# A nanobody on the sheet face of a BamE domain

The surface this nanobody covers is a stretch of β-sheet and its bordering loops, with leucines and valines across much of it and polar side chains toward the edges. It belongs to an outer membrane protein assembly factor BamE domain-containing protein from Betaproteobacteria. Every structure and binding outcome here is predicted, not measured.

Target sequence: MRPCTAAATLLATLLLLACSKLTPENYDKLRMGMSYAQVKAILGDPAGCSDLLTVKTCTWGDEKRYISVNFVADQVLLFNSSNLR

Starting nanobody: QLQLVETGGGLVKPGGSLRLSCVVSGFTVSNYAMAWVRQAPGKELEWVSTINQGGGSTYYEDSVRGRFTISTDNAKNTLYLQMSSLKPEDTAVYYCARFRPPGPFSGAPFDPWGQGTQVTVSS

Here is the predicted structure of the unmutated complex.
């Protein structure tokens, strides 16, 4: 249980909100056509976003364990993940 | 080698129609999300339209919705953009491109690209 360590559990109420949302269950909720706001409601704030050639790409997590989503005109077009287990 | 070749551009009067073609070799067009992107003189690249892998869903930039139609012919491995009700503001070089699956953080969203075809809408 990488995202929710024993330390997070012991440090009580507010730290439970810091548990990672990078799970296979949340990834499986993503659908083409979702808005950025809808994805953010599932995954929380991304680690970073970039705009290139009118495509917004946002990444949750880090280089090794991530969910990445392409948005065109505020609609999910493609998404990908790595190492969610 | 991956190659995308756009054809069908030209000079047309406002209100006219054109169909752009993008012949693809080196990969199967239906296995990828594909896009049309355009660049007007002195302007940044602008996304125009996307068709999802498998062809089930299409997406359009607001200014072209209802006037442009993206499609594929899988037997010919070809992407199309049917343009109608053309306006002078549609004047640009039009490129077809393949979406890359998103990796972590940054990266170019398209690879490969075509060389482009000029569309000029002028009275």
């Amino acid at each position: 249980m990488r995202p929710c360590t024993a330390a997070a559990t012991l440090l009580a109420t507010l730290l439970l909100l810091a548990c990672s949302k990078l799970t296979p269950e949340n990834y499986d909720k993503l659908r083409m056509g979702m808005s950025y706001a809808q994805v953010k409601a599932i995954l929380g704030d991304p680690a970073g976003c970039s705009d290139l050639l009118t495509v917004k790409t946002c990444t949750w997590g880090d280089e090794k364990r991530y969910i990445s989503v392409n948005f065109v005109a505020d609609q999910v077009l493609l998404f990908n993940s790595s190492n969610l287990r | 080698q991956l190659q995308l070749v756009e054809t069908g551009g030209g000079l047309v009067k406002p209100g006219g129609s054109l169909r752009l073609s993008c012949v693809v070799s080196g990969f199967t067009v239906s296995n990828y999300a594909m896009a049309w992107v355009r660049q007007a003189p002195g302007k940044e690249l602008e996304w125009v339209s996307t068709i999802n892998q498998g062809g089930g869903s299409t997406y359009y930039e607001d200014s072209v919705r209802g006037r442009f139609t993206i499609s594929t012919d899988n037997a010919k491995n070809t992407l199309y953009l049917q343009m109608s009700s053309l306006k002078p503001e549609d004047t640009a070089v039009y490129y077809c491109a393949r979406f890359r699956p998103p990796g972590p953080f940054s990266g170019a969203p398209f690879d490969p690209w075509g060389q482009g075809t000029q569309v000029t809408v002028s009275s």

Numbering runs sequentially along each chain, not by an antibody scheme. At the start, the binder's CDR3 reaches from target L53 across the sheet to target E63, while CDR2 lies over target M32, Q75 and L77. Each round edits the running best, initially this starting design.

## CDR3 and CDR2 across the sheet

Round 1 makes two edits, P to D at position 102 and A to R at position 108. Judged against the running best, they confer diminished predicted binding. Binder P102 rests on target S68, N70, L78, F79 and N80, with a backbone hydrogen bond to N80, while binder A108 only grazes target L52. The variant cannot be placed reliably. Burying a carboxylate against the sheet is a plausible cost, though the arginine may contribute. Neither edit is kept.

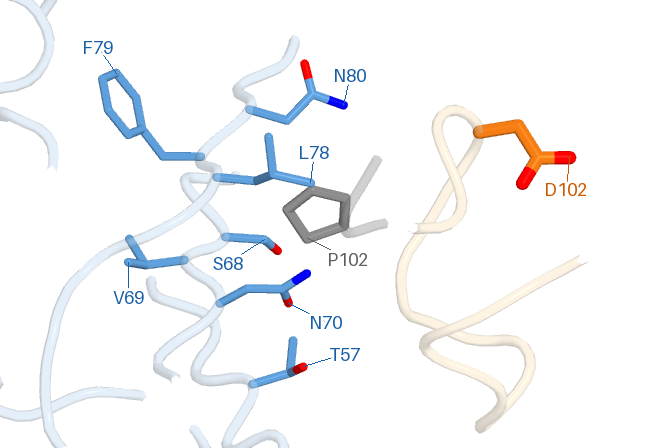
P to D at position 102, overlaid on the earlier pose near target S68, N70, L78 and N80, with the old side chain gray, the new one orange and the target blue. Throughout, dashed lines are the polar contacts of just the one model drawn; only those that persist from model to model count as bonds in the text.

Round 2 pairs S to R at position 57 with P to L at position 109. Introduced into the binder, they give a greatly improved predicted affinity, and the variant becomes the running best. Binder S57 has no stable partner, whereas the arginine brushes target M32, G33 and Q75. The leucine meets target L52, L53 and V55, as the proline does. It may fill that greasy patch more fully or let the loop relax, but the two edits share the credit.

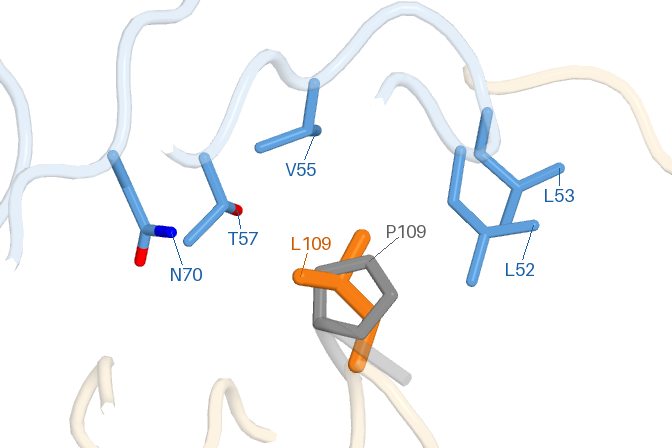
P to L at position 109, beside target L52, L53 and V55.

Round 3 tries G to P at position 103. Basically, this leaves predicted binding about where it is. The glycine skims target T57, T59, Y66 and S68. With proline, the backbone hydrogen-bonds to target S68, and binder F105 picks up target A47 and T59. The extra contacts bring no evident benefit, and glycine stays.

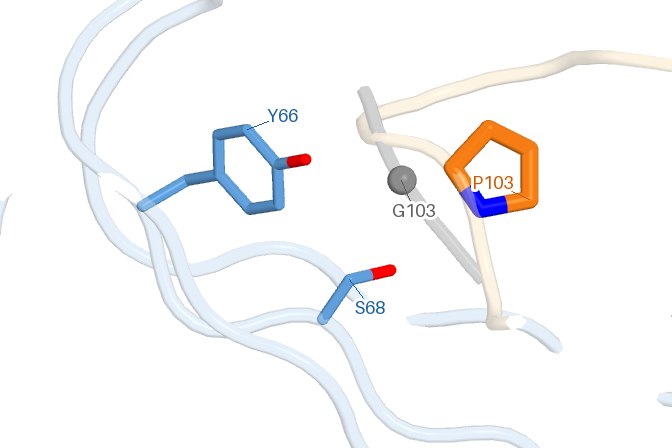
G to P at position 103, beside target Y66 and S68.

Round 4 combines Y to L at position 59 with F to V at position 110. Next to the running best, this variant is predicted to bind far worse, and it is dropped. Binder Y59 lies against target V72 and Q75; the leucine keeps Q75 but trades V72 for target M32 and L77. The valine, like the phenylalanine, touches target L53, though binder W47 loses that contact. The smaller side chains probably cover the surface less well than the rings.

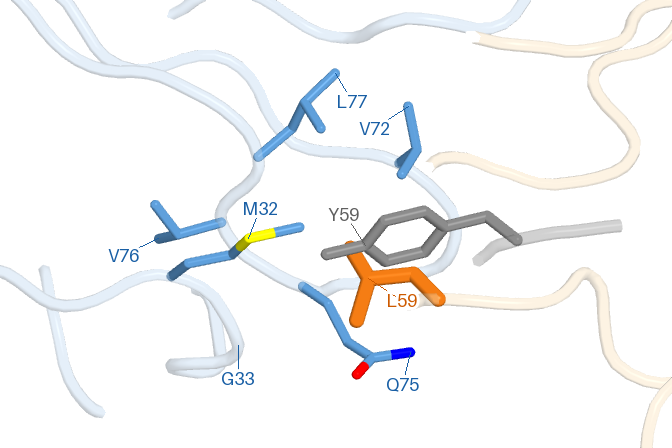
Y to L at position 59, among target M32, V72, Q75 and L77.

## The CDR3 tip and the target's hydrophobic strands

Round 5 brings F to V at position 99 and P to A at position 102. The binder bearing them is expected to stick far worse than the running best, so neither is kept. Binder F99 covers target V55, L77 and L78, with binder P102 seated alongside. No dependable pose emerges for the variant, but trimming both side chains presumably removes much of the loop's hydrophobic footing.

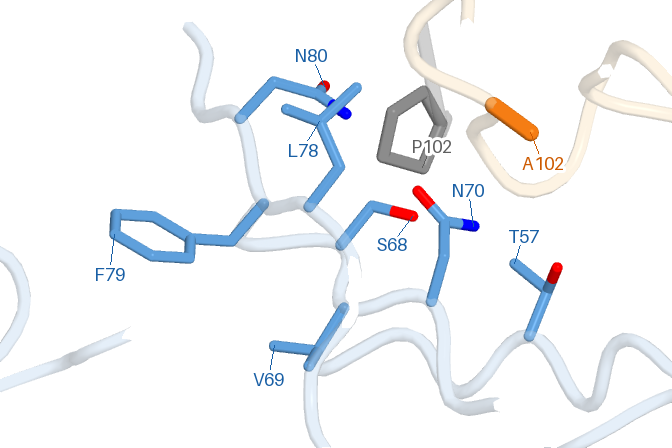
P to A at position 102, with target S68, N70, L78 and N80.

Round 6 makes P to K at position 104 and F to Q at position 105. Judged against the running best, the pair weakens modelled binding and is set aside. The lysine retains the proline's contacts with target E63 and Y66, while the glutamine gives up the phenylalanine's hold on E63. The cost could lie in lost aromatic packing, a floppier turn, or both.

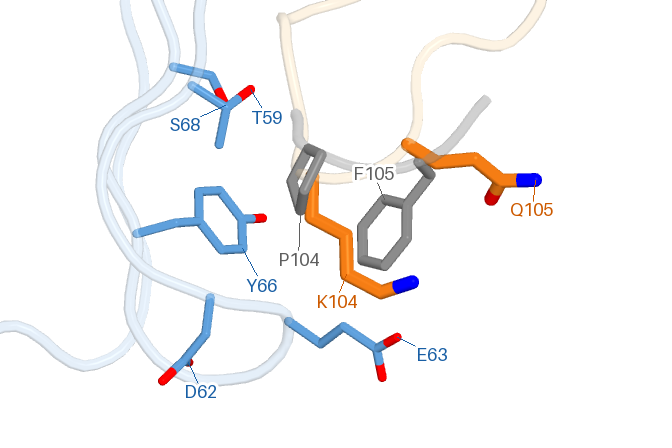
P to K at position 104 and F to Q at position 105, near target D62, E63 and Y66.

Round 7 tries T to N at position 50, in CDR2. Introduced into the binder, it severely compromises predicted affinity, and threonine stays. Binder T50 leans on target L77; the variant's placement is too uncertain to read contacts from. Threonine offers that leucine a methyl group, and asparagine's polar amide is likely a poor substitute.

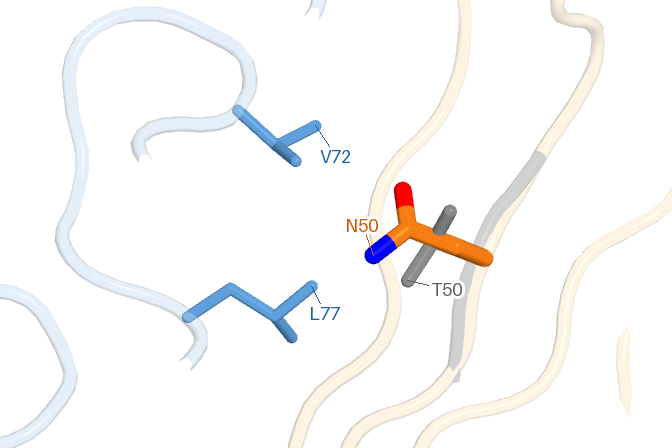
T to N at position 50, overlaid on the earlier pose beside target V72 and L77.

Round 8 pairs P to V at position 101 with F to Y at position 105. In essence, they push predicted binding neither up nor down, and the running best stands. The valine settles against target N80, which the proline only grazes, and the tyrosine lies on target E63 just as the phenylalanine does. Either aromatic ring seems acceptable there.

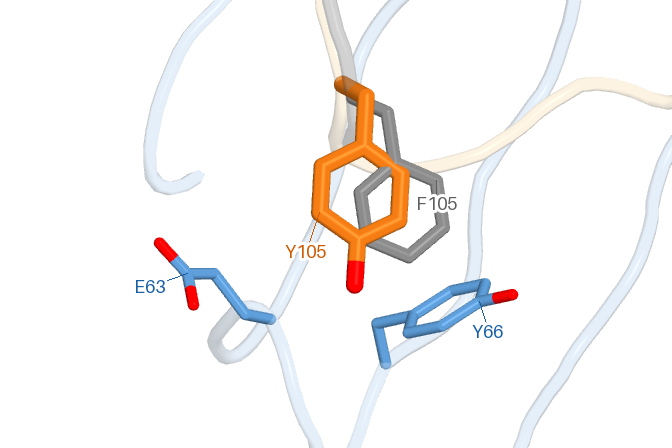
F to Y at position 105, beside target E63 and Y66.

Round 9 combines F to Y at position 99 with P to L at position 101. Next to the running best, this variant is predicted to bind better, and both edits carry forward. The tyrosine keeps the ring's contacts with target V55, L77 and L78, while the leucine rests on target N80. Valine also reaches N80 in round 8 without a gain, so that contact alone is an unlikely explanation. Leucine's extra bulk or tyrosine's hydroxyl could be responsible.

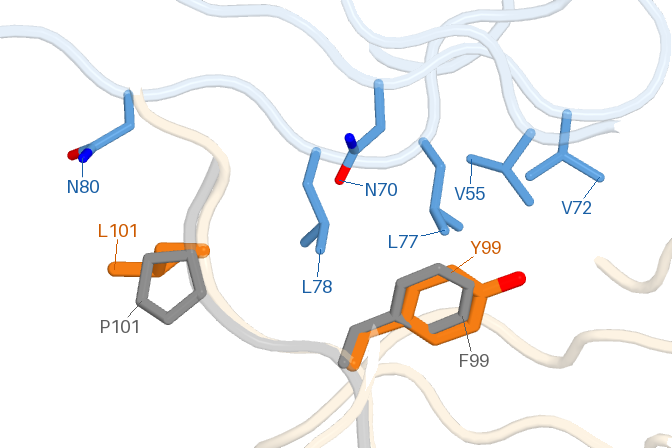
F to Y at position 99 and P to L at position 101, over target V55, L77, L78 and N80.

Round 10 tries P to G at position 102. The binder bearing this edit is computed to hold the target far more weakly than the running best, so proline stays. Glycine keeps none of the proline's contacts along target S68 to N70 and L78 to N80, including the backbone hydrogen bond. The binder shifts, and its A33 leaves target L77 and L78. New hydrogen bonds elsewhere do not compensate, suggesting that the proline both fills this site and braces the loop.

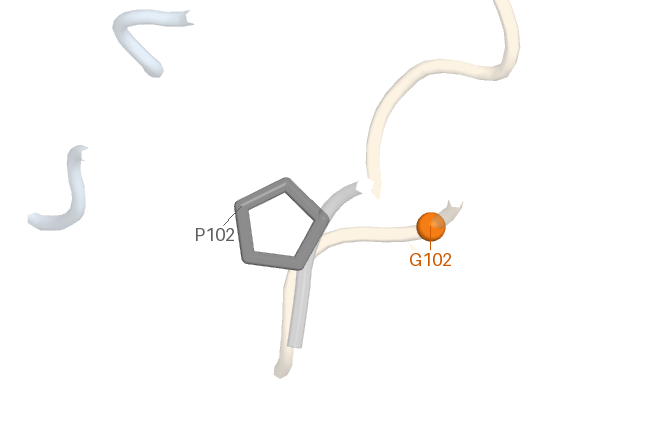
P to G at position 102, with the old binder overlaid on the new pose and no target residue near enough to draw.

## Around target M32 and along the Q75 to N80 strand

Round 11 makes N to S at position 52. Judged against the running best, it confers improved predicted binding and is carried forward. Both side chains touch target M32, but with serine in place, binder Y59 gains a hydrogen bond to target Q75. The smaller residue may let CDR2 settle more comfortably, so that the benefit appears at a neighbour.

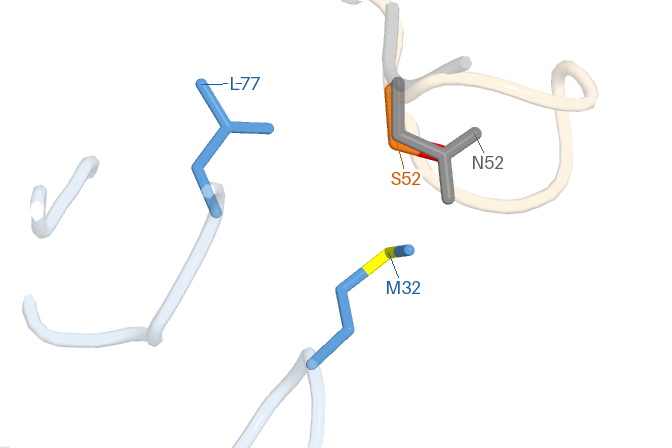
N to S at position 52, beside target M32 and L77.

Round 12 tries P to V at position 102. Introduced into the binder, it gives a much lower predicted affinity and is dropped. The valine finds no lasting contact in the proline's site, the pose moves, and binder Y59 loses its hydrogen bond to target Q75. Valine is hydrophobic and close to proline in size, which points to the ring's shape and backbone constraint as what matters.

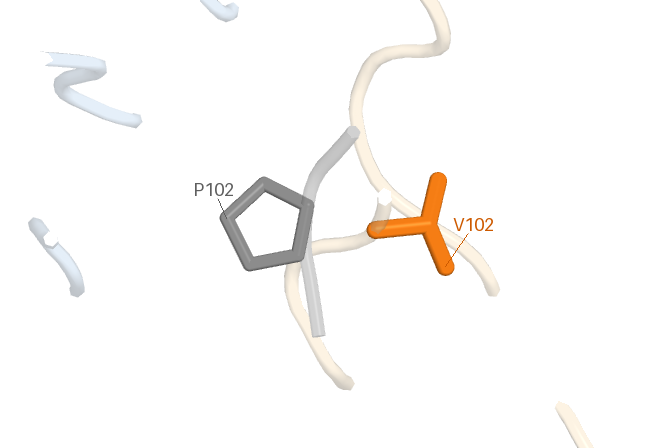
P to V at position 102, with the old binder overlaid on the new pose and no target residue within drawing range.

Round 13 pairs Y to N at position 59 with L to I at position 101. Basically, they push predicted binding downward, and neither is kept. The asparagine still touches target V72 but loses the tyrosine's packing and hydrogen bond with target Q75. The isoleucine, like the leucine, sits on target N80. That makes position 59 the likelier cause, though it is not tested alone.

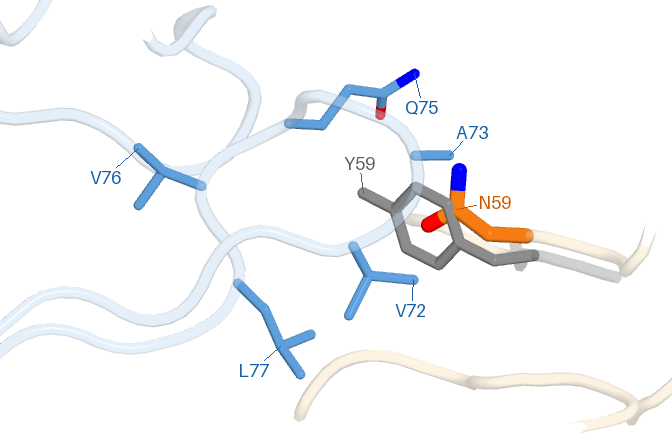
Y to N at position 59, near target V72, Q75 and L77.

## The leucine and valine patch and its rims

Round 14 combines G to F at position 107 with F to V at position 110. Next to the running best, the variant is modelled as a far weaker binder and is set aside. The new phenylalanine reaches target S50, D51 and L52, where glycine makes no stable contact, but the valine lets go of target L53, and binder Y99 loses target V55. Both variants with binder V110 fare badly, which hints that the ring matters, although each carries another edit.

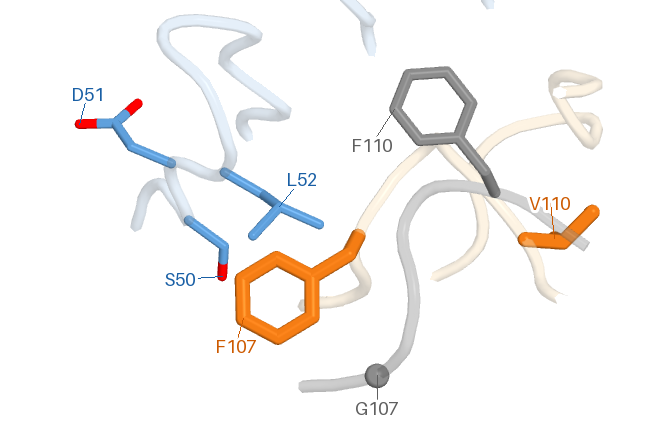
G to F at position 107 and F to V at position 110, with the old binder overlaid on the new pose near target S50, D51 and L52.

Round 15 tries Y to I at position 99. The binder bearing it is predicted to stick far worse than the running best, and tyrosine stays. The ring spans target V55, L77 and L78, whereas isoleucine reaches only L78. Hydrophobicity alone is apparently insufficient; bridging these strands seems to take a broad, flat side chain.

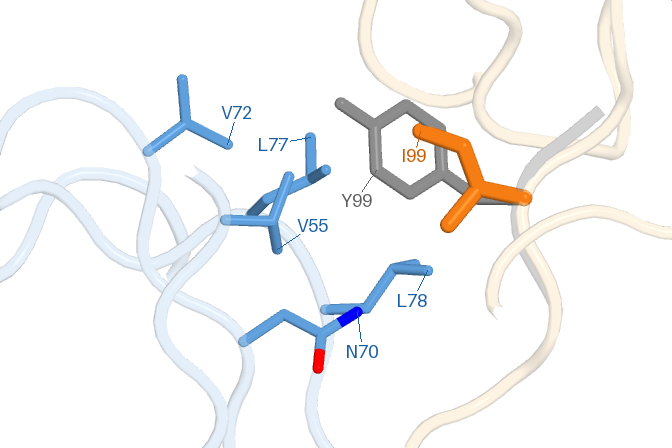
Y to I at position 99, over target V55, L77 and L78.

Round 16 makes Q to R at position 53. Judged against the running best, it confers no real change in predicted binding and is not adopted. Binder Q53 rests on target M32, while the arginine only brushes target M32 and L78. This looks like a peripheral position where either long polar side chain can turn toward solvent.

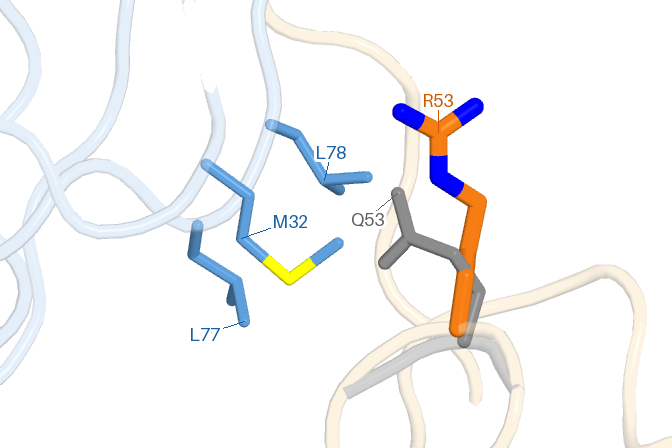
Q to R at position 53, near target M32, L77 and L78.

Round 17 pairs P to N at position 102 with G to P at position 103. Introduced into the binder, they sharply reduce predicted affinity, and both are dropped. Of the contacts made by binder P102, the asparagine retains only a faint touch on target N80, and the new proline finds no stable partner. Because proline at 103 is tolerated in round 3, the loss probably comes from position 102.

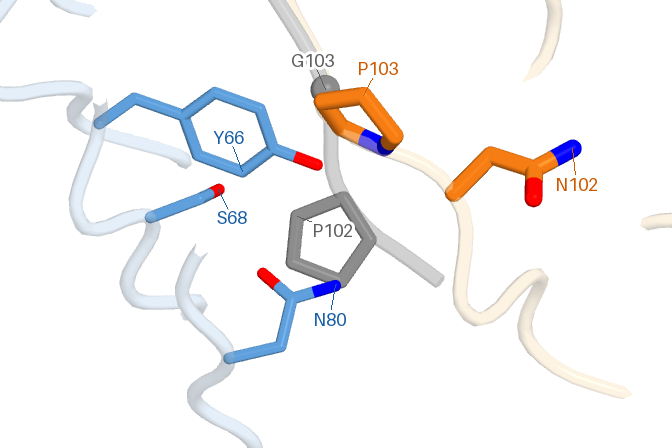
P to N at position 102 and G to P at position 103, near target Y66, S68 and N80.

## The whole interface

The best design overall is the round 11 variant, which has a confidently modelled interface and is predicted to bind far better than the start. It carries S52, R57, Y99, L101 and L109.

Final nanobody: QLQLVETGGGLVKPGGSLRLSCVVSGFTVSNYAMAWVRQAPGKELEWVSTISQGGGRTYYEDSVRGRFTISTDNAKNTLYLQMSSLKPEDTAVYYCARYRLPGPFSGALFDPWGQGTQVTVSS

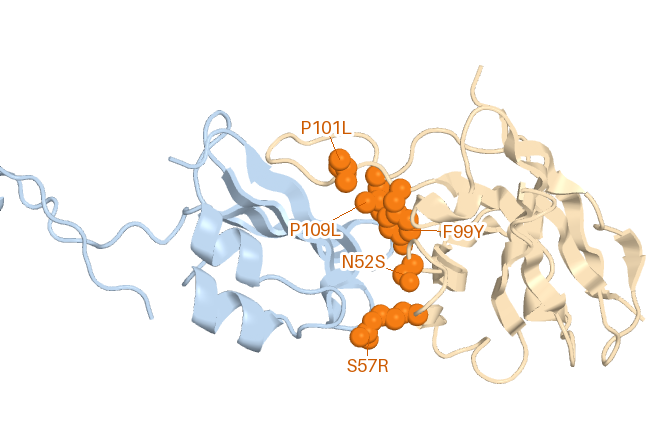
The final complex, with the target pale blue, the binder pale orange and side chains that differ from the start as orange spheres.

The predictions favor a binder anchored by proline at 102 against target S68 to N70 and L78 to N80, an aromatic ring at 99 across target V55, L77 and L78, and threonine at 50 on target L77. Single edits support each of these, along with a small serine at 52 beside target M32.

On the less certain evidence of paired edits, they favor tyrosine at 59 and arginine at 57, both hydrogen-bonded to target Q75 in the final model. They also favor leucine at 101 on target N80, leucine at 109 and phenylalanine at 110 over target L52, L53 and V55, and a proline followed by an aromatic at 104 and 105 near target E63.

Binder positions 53 and 103 tolerate the single edits tried. The changes to avoid, by these predictions, are replacing binder P102, trading interface rings for smaller or polar non-aromatic side chains, and setting an amide against target L77 at binder position 50.